Q: The target is the divalent-cation tolerance protein CutA from a Euryarchaeota archaeon, and the binder is an antibody Fv.

Target sequence: MDMRLVLVTHPSKEHAERITRGVIDAKLAACVLVTDVKSFYNWEGTLNEDDEVVTILKTSTDKVKMLKNIFETNHD

Starting design: VH: QVQLQQPGAELVKPGASVKLSCKASGYDLKYGASNWVKQRPGQGLEWIGNIAPVLYQTHYNEKFKNKATLTVDTSSSTAYMQLSSLTSDDSAVYYCANHWDNTFYWGQGTLVTVSA VL: DIVMTQAAPSVPVTPGESVSISCRSSKSLLDSDGYNRLYWFLQRPGQSPQLLIYRASNRASGVPDRFSGSGSGTAFTLRISRVEAEDVGVYYCLQTYQYPRTFGAGTKLELK

How does it sit?

A: The heavy chain (HC) lies across two target helices, around R18 to A26 and K65 to N74. The light chain (LC) meets the target from E72 to D76. Numbering is sequential along each chain. All structures and binding changes here are computed, and no measurement confirms them. Each mutant is built on and compared with the best design so far, called the reference.

Q: HC Y56 rests on target R18, R21 and G22 and hydrogen-bonds to D25. LC Y99 bonds to target N74 and touches D76. What do HC Y56F and LC Y99F do?

A: The rank hardly moves, so the reference stays. The mutant cannot be placed reliably, leaving the effect of removing the hydroxyls unclear.

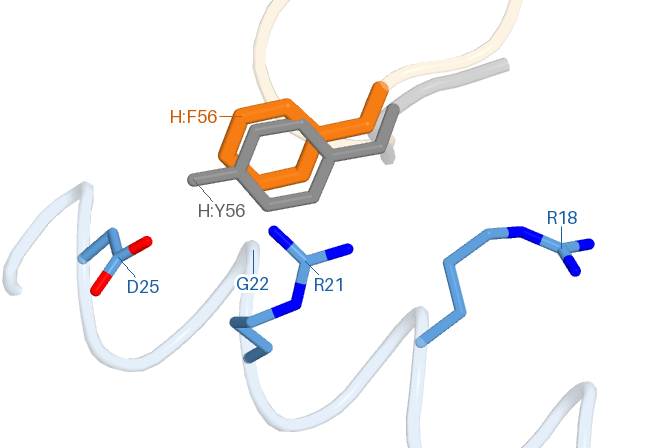
HC Y56F near target R18, R21, G22 and D25, with the old side chain gray, the new one orange and target residues blue. Each close-up shows one of several predicted models, with close polar atoms joined by dashes; a bond that most other predictions lack is treated as absent in the text.

Q: What about LC Y99H with HC Y31F? Y31 covers target L28, M66 and I70, with a backbone bond to N69.

A: Predicted binding is essentially unchanged, and neither is kept. F31 loses the backbone bond but covers the same hydrophobic patch, suggesting the hydroxyl is dispensable. LC H99 touches N74 and bonds to D76.

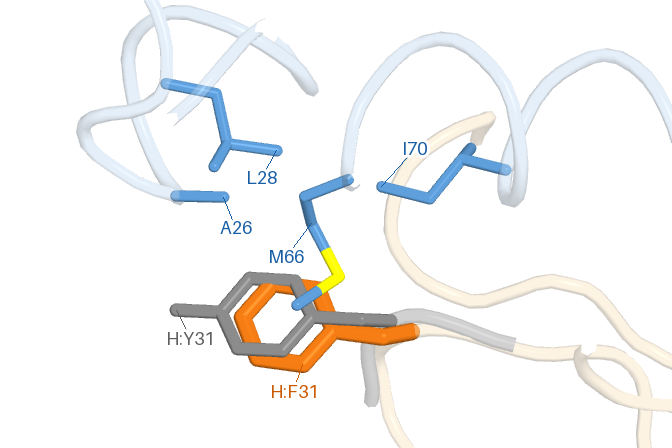
HC Y31F near target A26, L28, M66 and I70.

Q: Suppose HC Y56R, at the tyrosine bonded to target D25, joins LC R37Y, at an arginine salt-bridged to target E72?

A: This is predicted to strengthen binding and becomes the reference. R56 still lies along R18, R21 and G22, adding a backbone bond to R18 and a salt bridge with D25. LC Y37 settles against H75. Arginine's long stem and positive tip plausibly suit the site by D25, though either substitution could drive the gain.

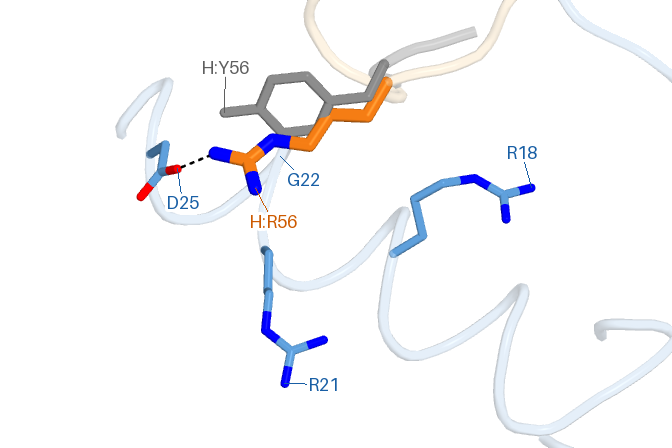
HC Y56R near target R18, R21, G22 and D25.

Q: LC Q98 grazes target H75 and D76, and LC Y99 now rests only on D76. How do Q98K and Y99F fare?

A: They rank higher and are carried forward. F99 contacts both N74 and D76, and HC N50 gains a bond to N74. K98 only brushes D76, though its charge may complement that acid. Their contributions cannot be separated.

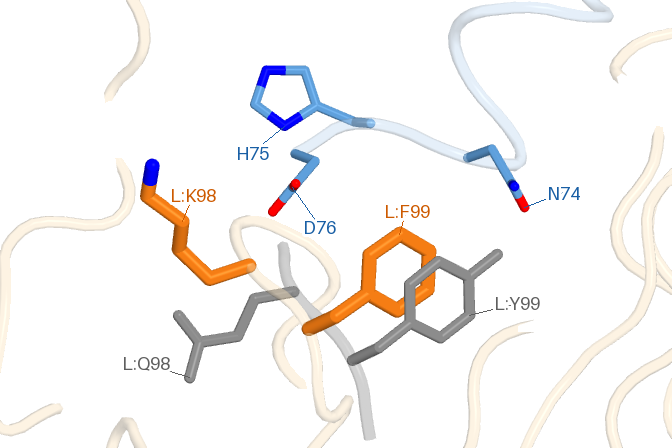
LC Q98K and Y99F near target N74, H75 and D76.

Q: HC H99 touches target T73, and LC Y37 now meets E72 and H75. What follows from HC H99W with LC Y37L?

A: The mutant ranks level with the reference, which stands. W99 keeps T73 and adds bonds to N69 and E72, while L37 has no lasting contact and LC D31 lets go of H75. Gains and losses may cancel.

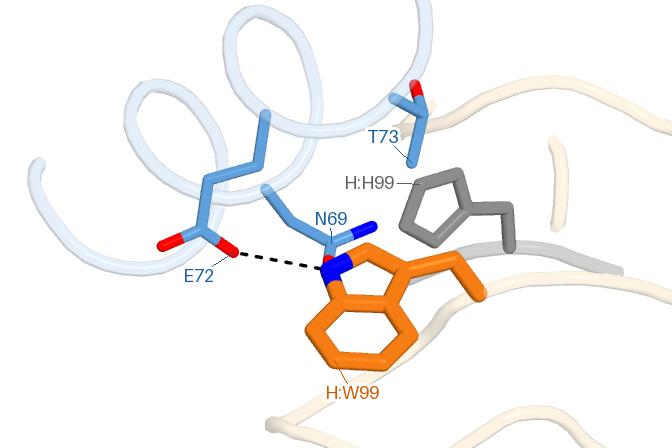
HC H99W near target N69, E72 and T73, with the old binder overlaid on the new pose.

Q: HC L55 nestles among target I19, I70, F71 and N74. LC R101 bonds to the backbone of T73 and H75. And with HC L55P and LC R101K?

A: Binding is predicted to weaken sharply, and no dependable pose emerges. Proline may distort the loop and underfill the pocket, while lysine may not bridge backbone groups as arginine does.

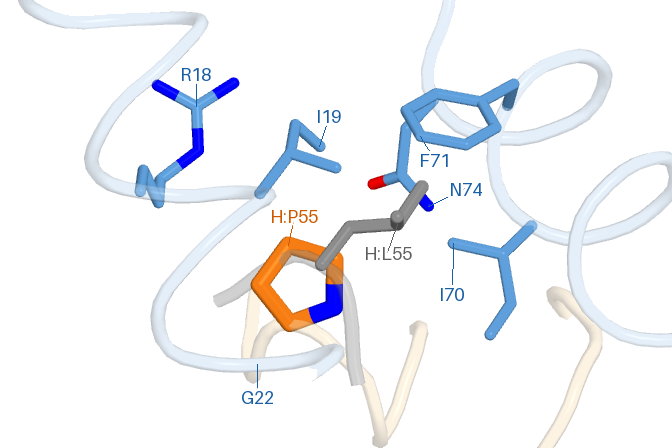
HC L55P near target I19, I70, F71 and N74.

Q: HC N50 bonds to target N74, and LC Y39 skims E72. What about HC N50V with LC Y39W?

A: That pair ranks lower. Neither new residue holds a target contact. Valine's side chain cannot hydrogen-bond, which may account for part of the drop.

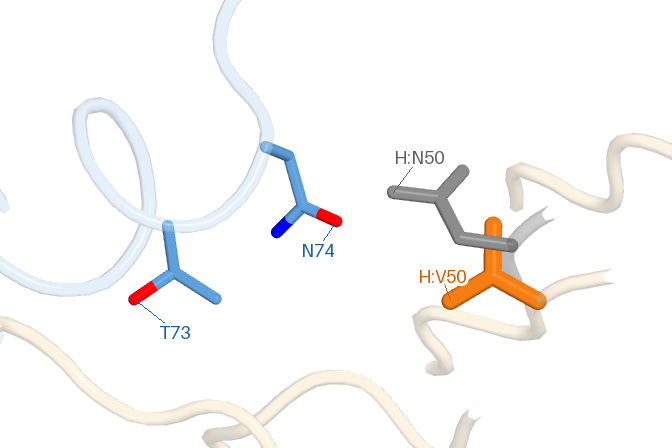
HC N50V near target T73 and N74.

Q: Consider HC Y31D, at the ring covering target L28, M66 and I70, with LC Y97H. Y97 leans on H75 and makes a backbone bond to it.

A: The mutant ranks far lower, with no trustworthy placement. A charge on that hydrophobic patch is probably costly, given that phenylalanine is tolerated, but Y97H may contribute too.

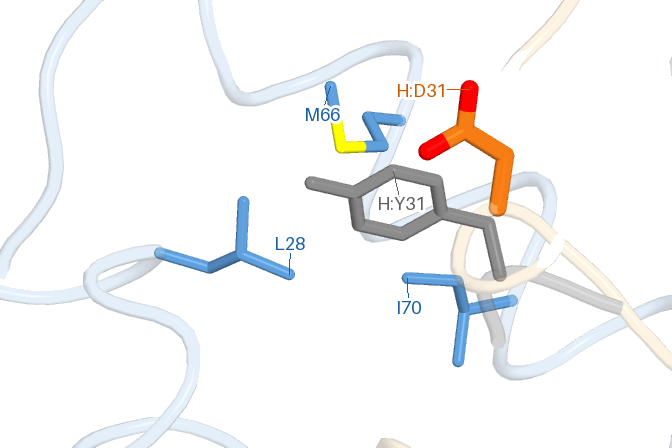
HC Y31D near target L28, M66 and I70.

Q: HC N102 only brushes target E72, and HC T103 has no regular target contact. What do N102H and T103V do?

A: They are predicted to strengthen binding, making a new reference. H102 merely skims N69 and E72, and V103 stays clear, so direct contacts explain little. The effect may be indirect: HC N50 switches to the T73 backbone, HC H59 bonds to N74 and HC H99 reaches E72.

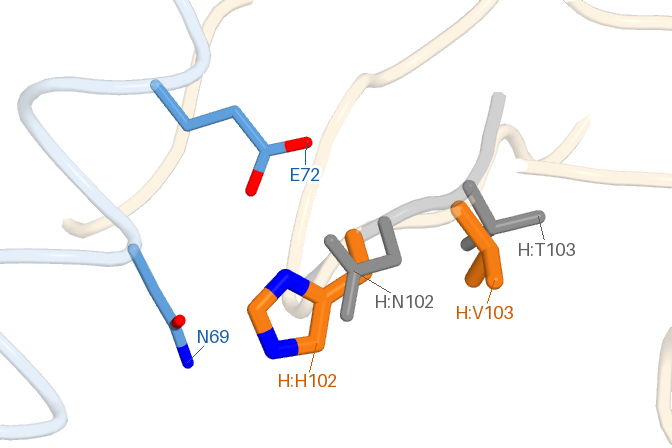
HC N102H and T103V near target N69 and E72.

Q: HC G32 grazes target T73, and HC L55 fills the pocket by I19, I70 and F71. How about G32A with L55G?

A: Predicted binding weakens greatly, and the pose is uncertain. Glycine would leave the pocket empty, and alanine may crowd its own loop.

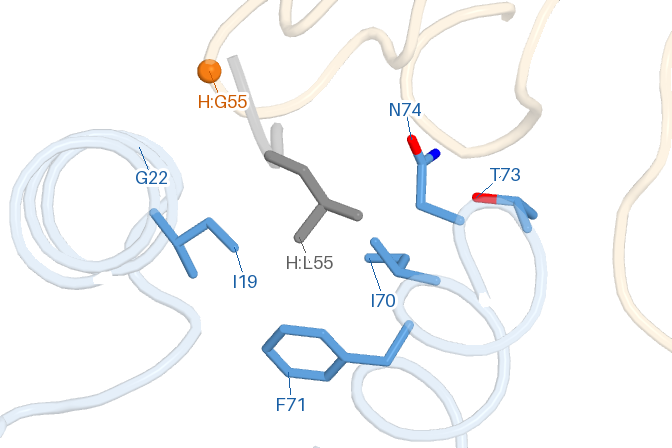
HC L55G near target I19, I70, F71 and N74, with the mutant overlaid on the earlier pose.

Q: HC A52 lightly touches target T73 and N74, while LC Y37 lies against E72 and H75. What comes of HC A52T with LC Y37S?

A: It ranks much lower. T52 bonds to N74, but S37 makes no lasting contact, and HC A33, N50 and V54 lose contacts. Since LC L37 also disengages without a net penalty, crowding by threonine may share the blame.

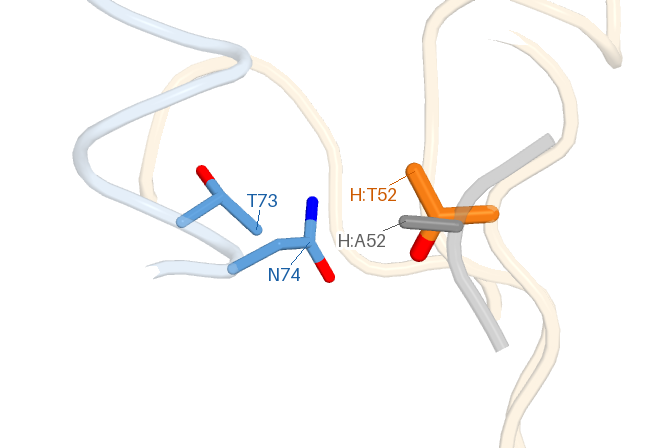
HC A52T near target T73 and N74.

Q: What if HC H102N and LC Y37R restore the starting residues? H102 skims target N69 and E72, and Y37 meets E72 and H75.

A: A large weakening of binding is predicted. N102 only brushes E72, and R37 does not recover its salt bridge. At least one of the replaced residues evidently matters in this setting.

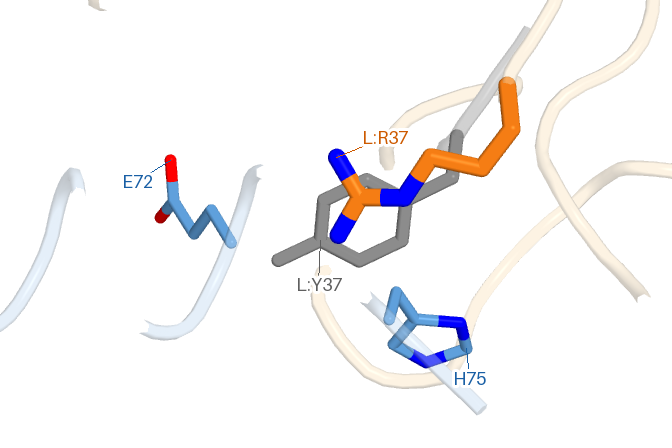
LC Y37R near target E72 and H75.

Q: HC R56 lies along target R18, R21 and G22 and pairs with D25. LC D31 bonds to H75. What about HC R56S with LC D31H?

A: The rank falls steeply. S56 reaches only R18, and H31 touches H75 without the bond, while LC Y97 loses H75 altogether. Loosening both ends of the interface is the likely cause.

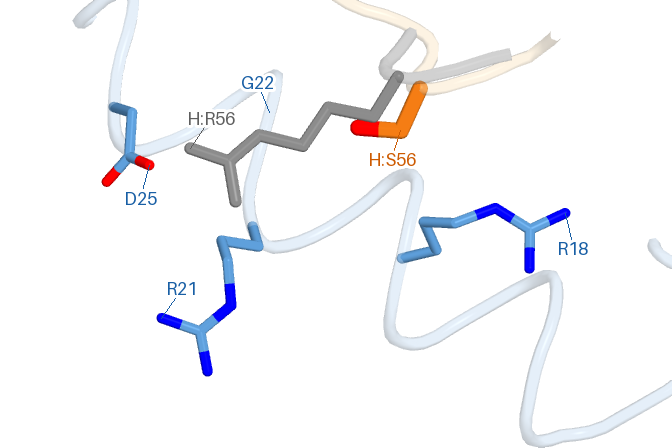
HC R56S near target R18, R21, G22 and D25.

Q: HC V54 sits against target V23, A26 and I70, and LC Y97 against H75. How do HC V54E and LC Y97L fare?

A: They rank far lower and yield no convincing pose. Glutamate probably suits those nonpolar neighbours poorly, and leucine lacks a ring to lay against H75.

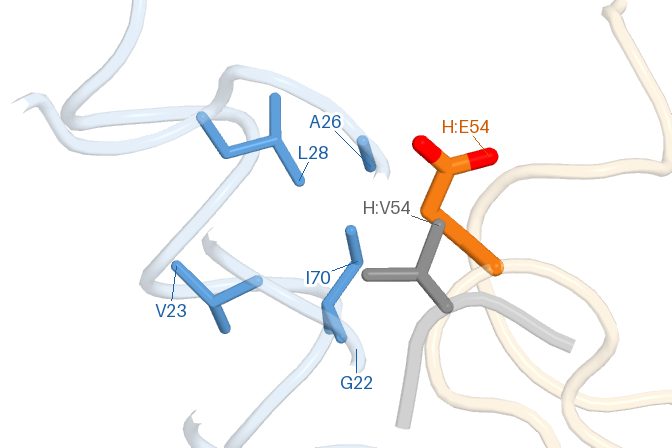
HC V54E near target V23, A26 and I70.

Q: And HC G32L with HC H102W, where glycine grazes target T73 and histidine skims N69 and E72?

A: This is predicted to weaken binding. W102 presses against E72, but L32 finds no stable contact, and HC N50 and D101 lose their bonds to T73 and N69. The added bulk may displace the loops.

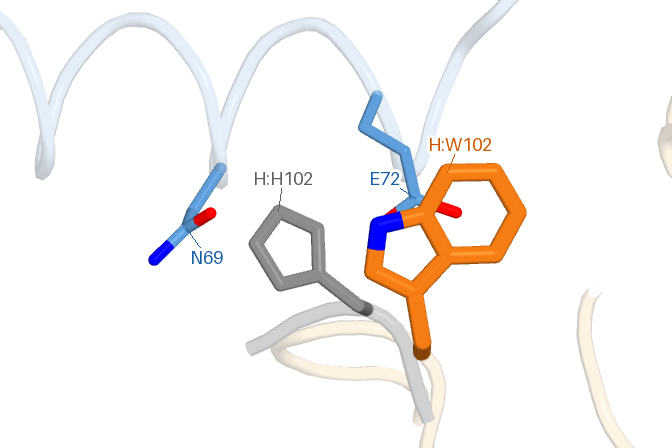
HC H102W near target N69 and E72.

Q: What about HC L55Y, at the leucine among target I19, I70, F71 and N74, with HC H59R, at the histidine bonded to N74?

A: The mutant ranks far below the reference. Both keep their contacts, and Y55 adds a backbone bond to R18, but HC A33, N50 and V54 lose contacts. The larger side chains may push their neighbours away.

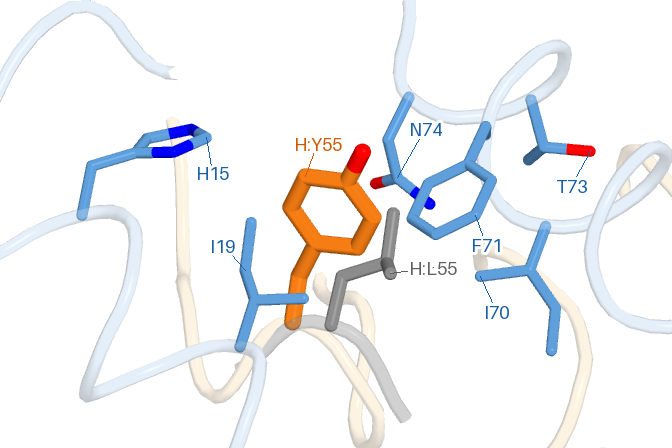
HC L55Y near target I19, I70, F71 and N74.

Q: Which design is best overall?

A: The one carrying HC Y56R, N102H and T103V with LC R37Y, Q98K and Y99F. It ranks far higher than the start, with moderate confidence in its predicted interface.

Final design: VH: QVQLQQPGAELVKPGASVKLSCKASGYDLKYGASNWVKQRPGQGLEWIGNIAPVLRQTHYNEKFKNKATLTVDTSSSTAYMQLSSLTSDDSAVYYCANHWDHVFYWGQGTLVTVSA VL: DIVMTQAAPSVPVTPGESVSISCRSSKSLLDSDGYNYLYWFLQRPGQSPQLLIYRASNRASGVPDRFSGSGSGTAFTLRISRVEAEDVGVYYCLQTYKFPRTFGAGTKLELK

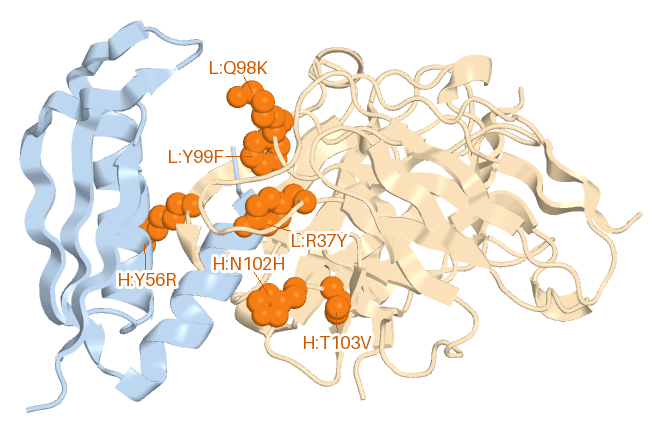
The final complex, with the target pale blue, the binder pale orange and the changed side chains as orange spheres.

Q: What does this target want from a binder?

A: The predictions favor a hydrophobic core: an aromatic at HC 31 over target L28, M66 and I70, valine at HC 54, and leucine at HC 55 by I19 and F71. At the edge, they favor arginine at HC 56 facing D25.

From target E72 to D76, they favor hydrogen bonds from HC N50 and H59 and LC D31 and R101, with rings at LC 37, 97 and 99. They disfavor acids in the core, resizing HC L55, and added bulk at HC G32 or A52. Because substitutions come in pairs, each single preference remains an inference.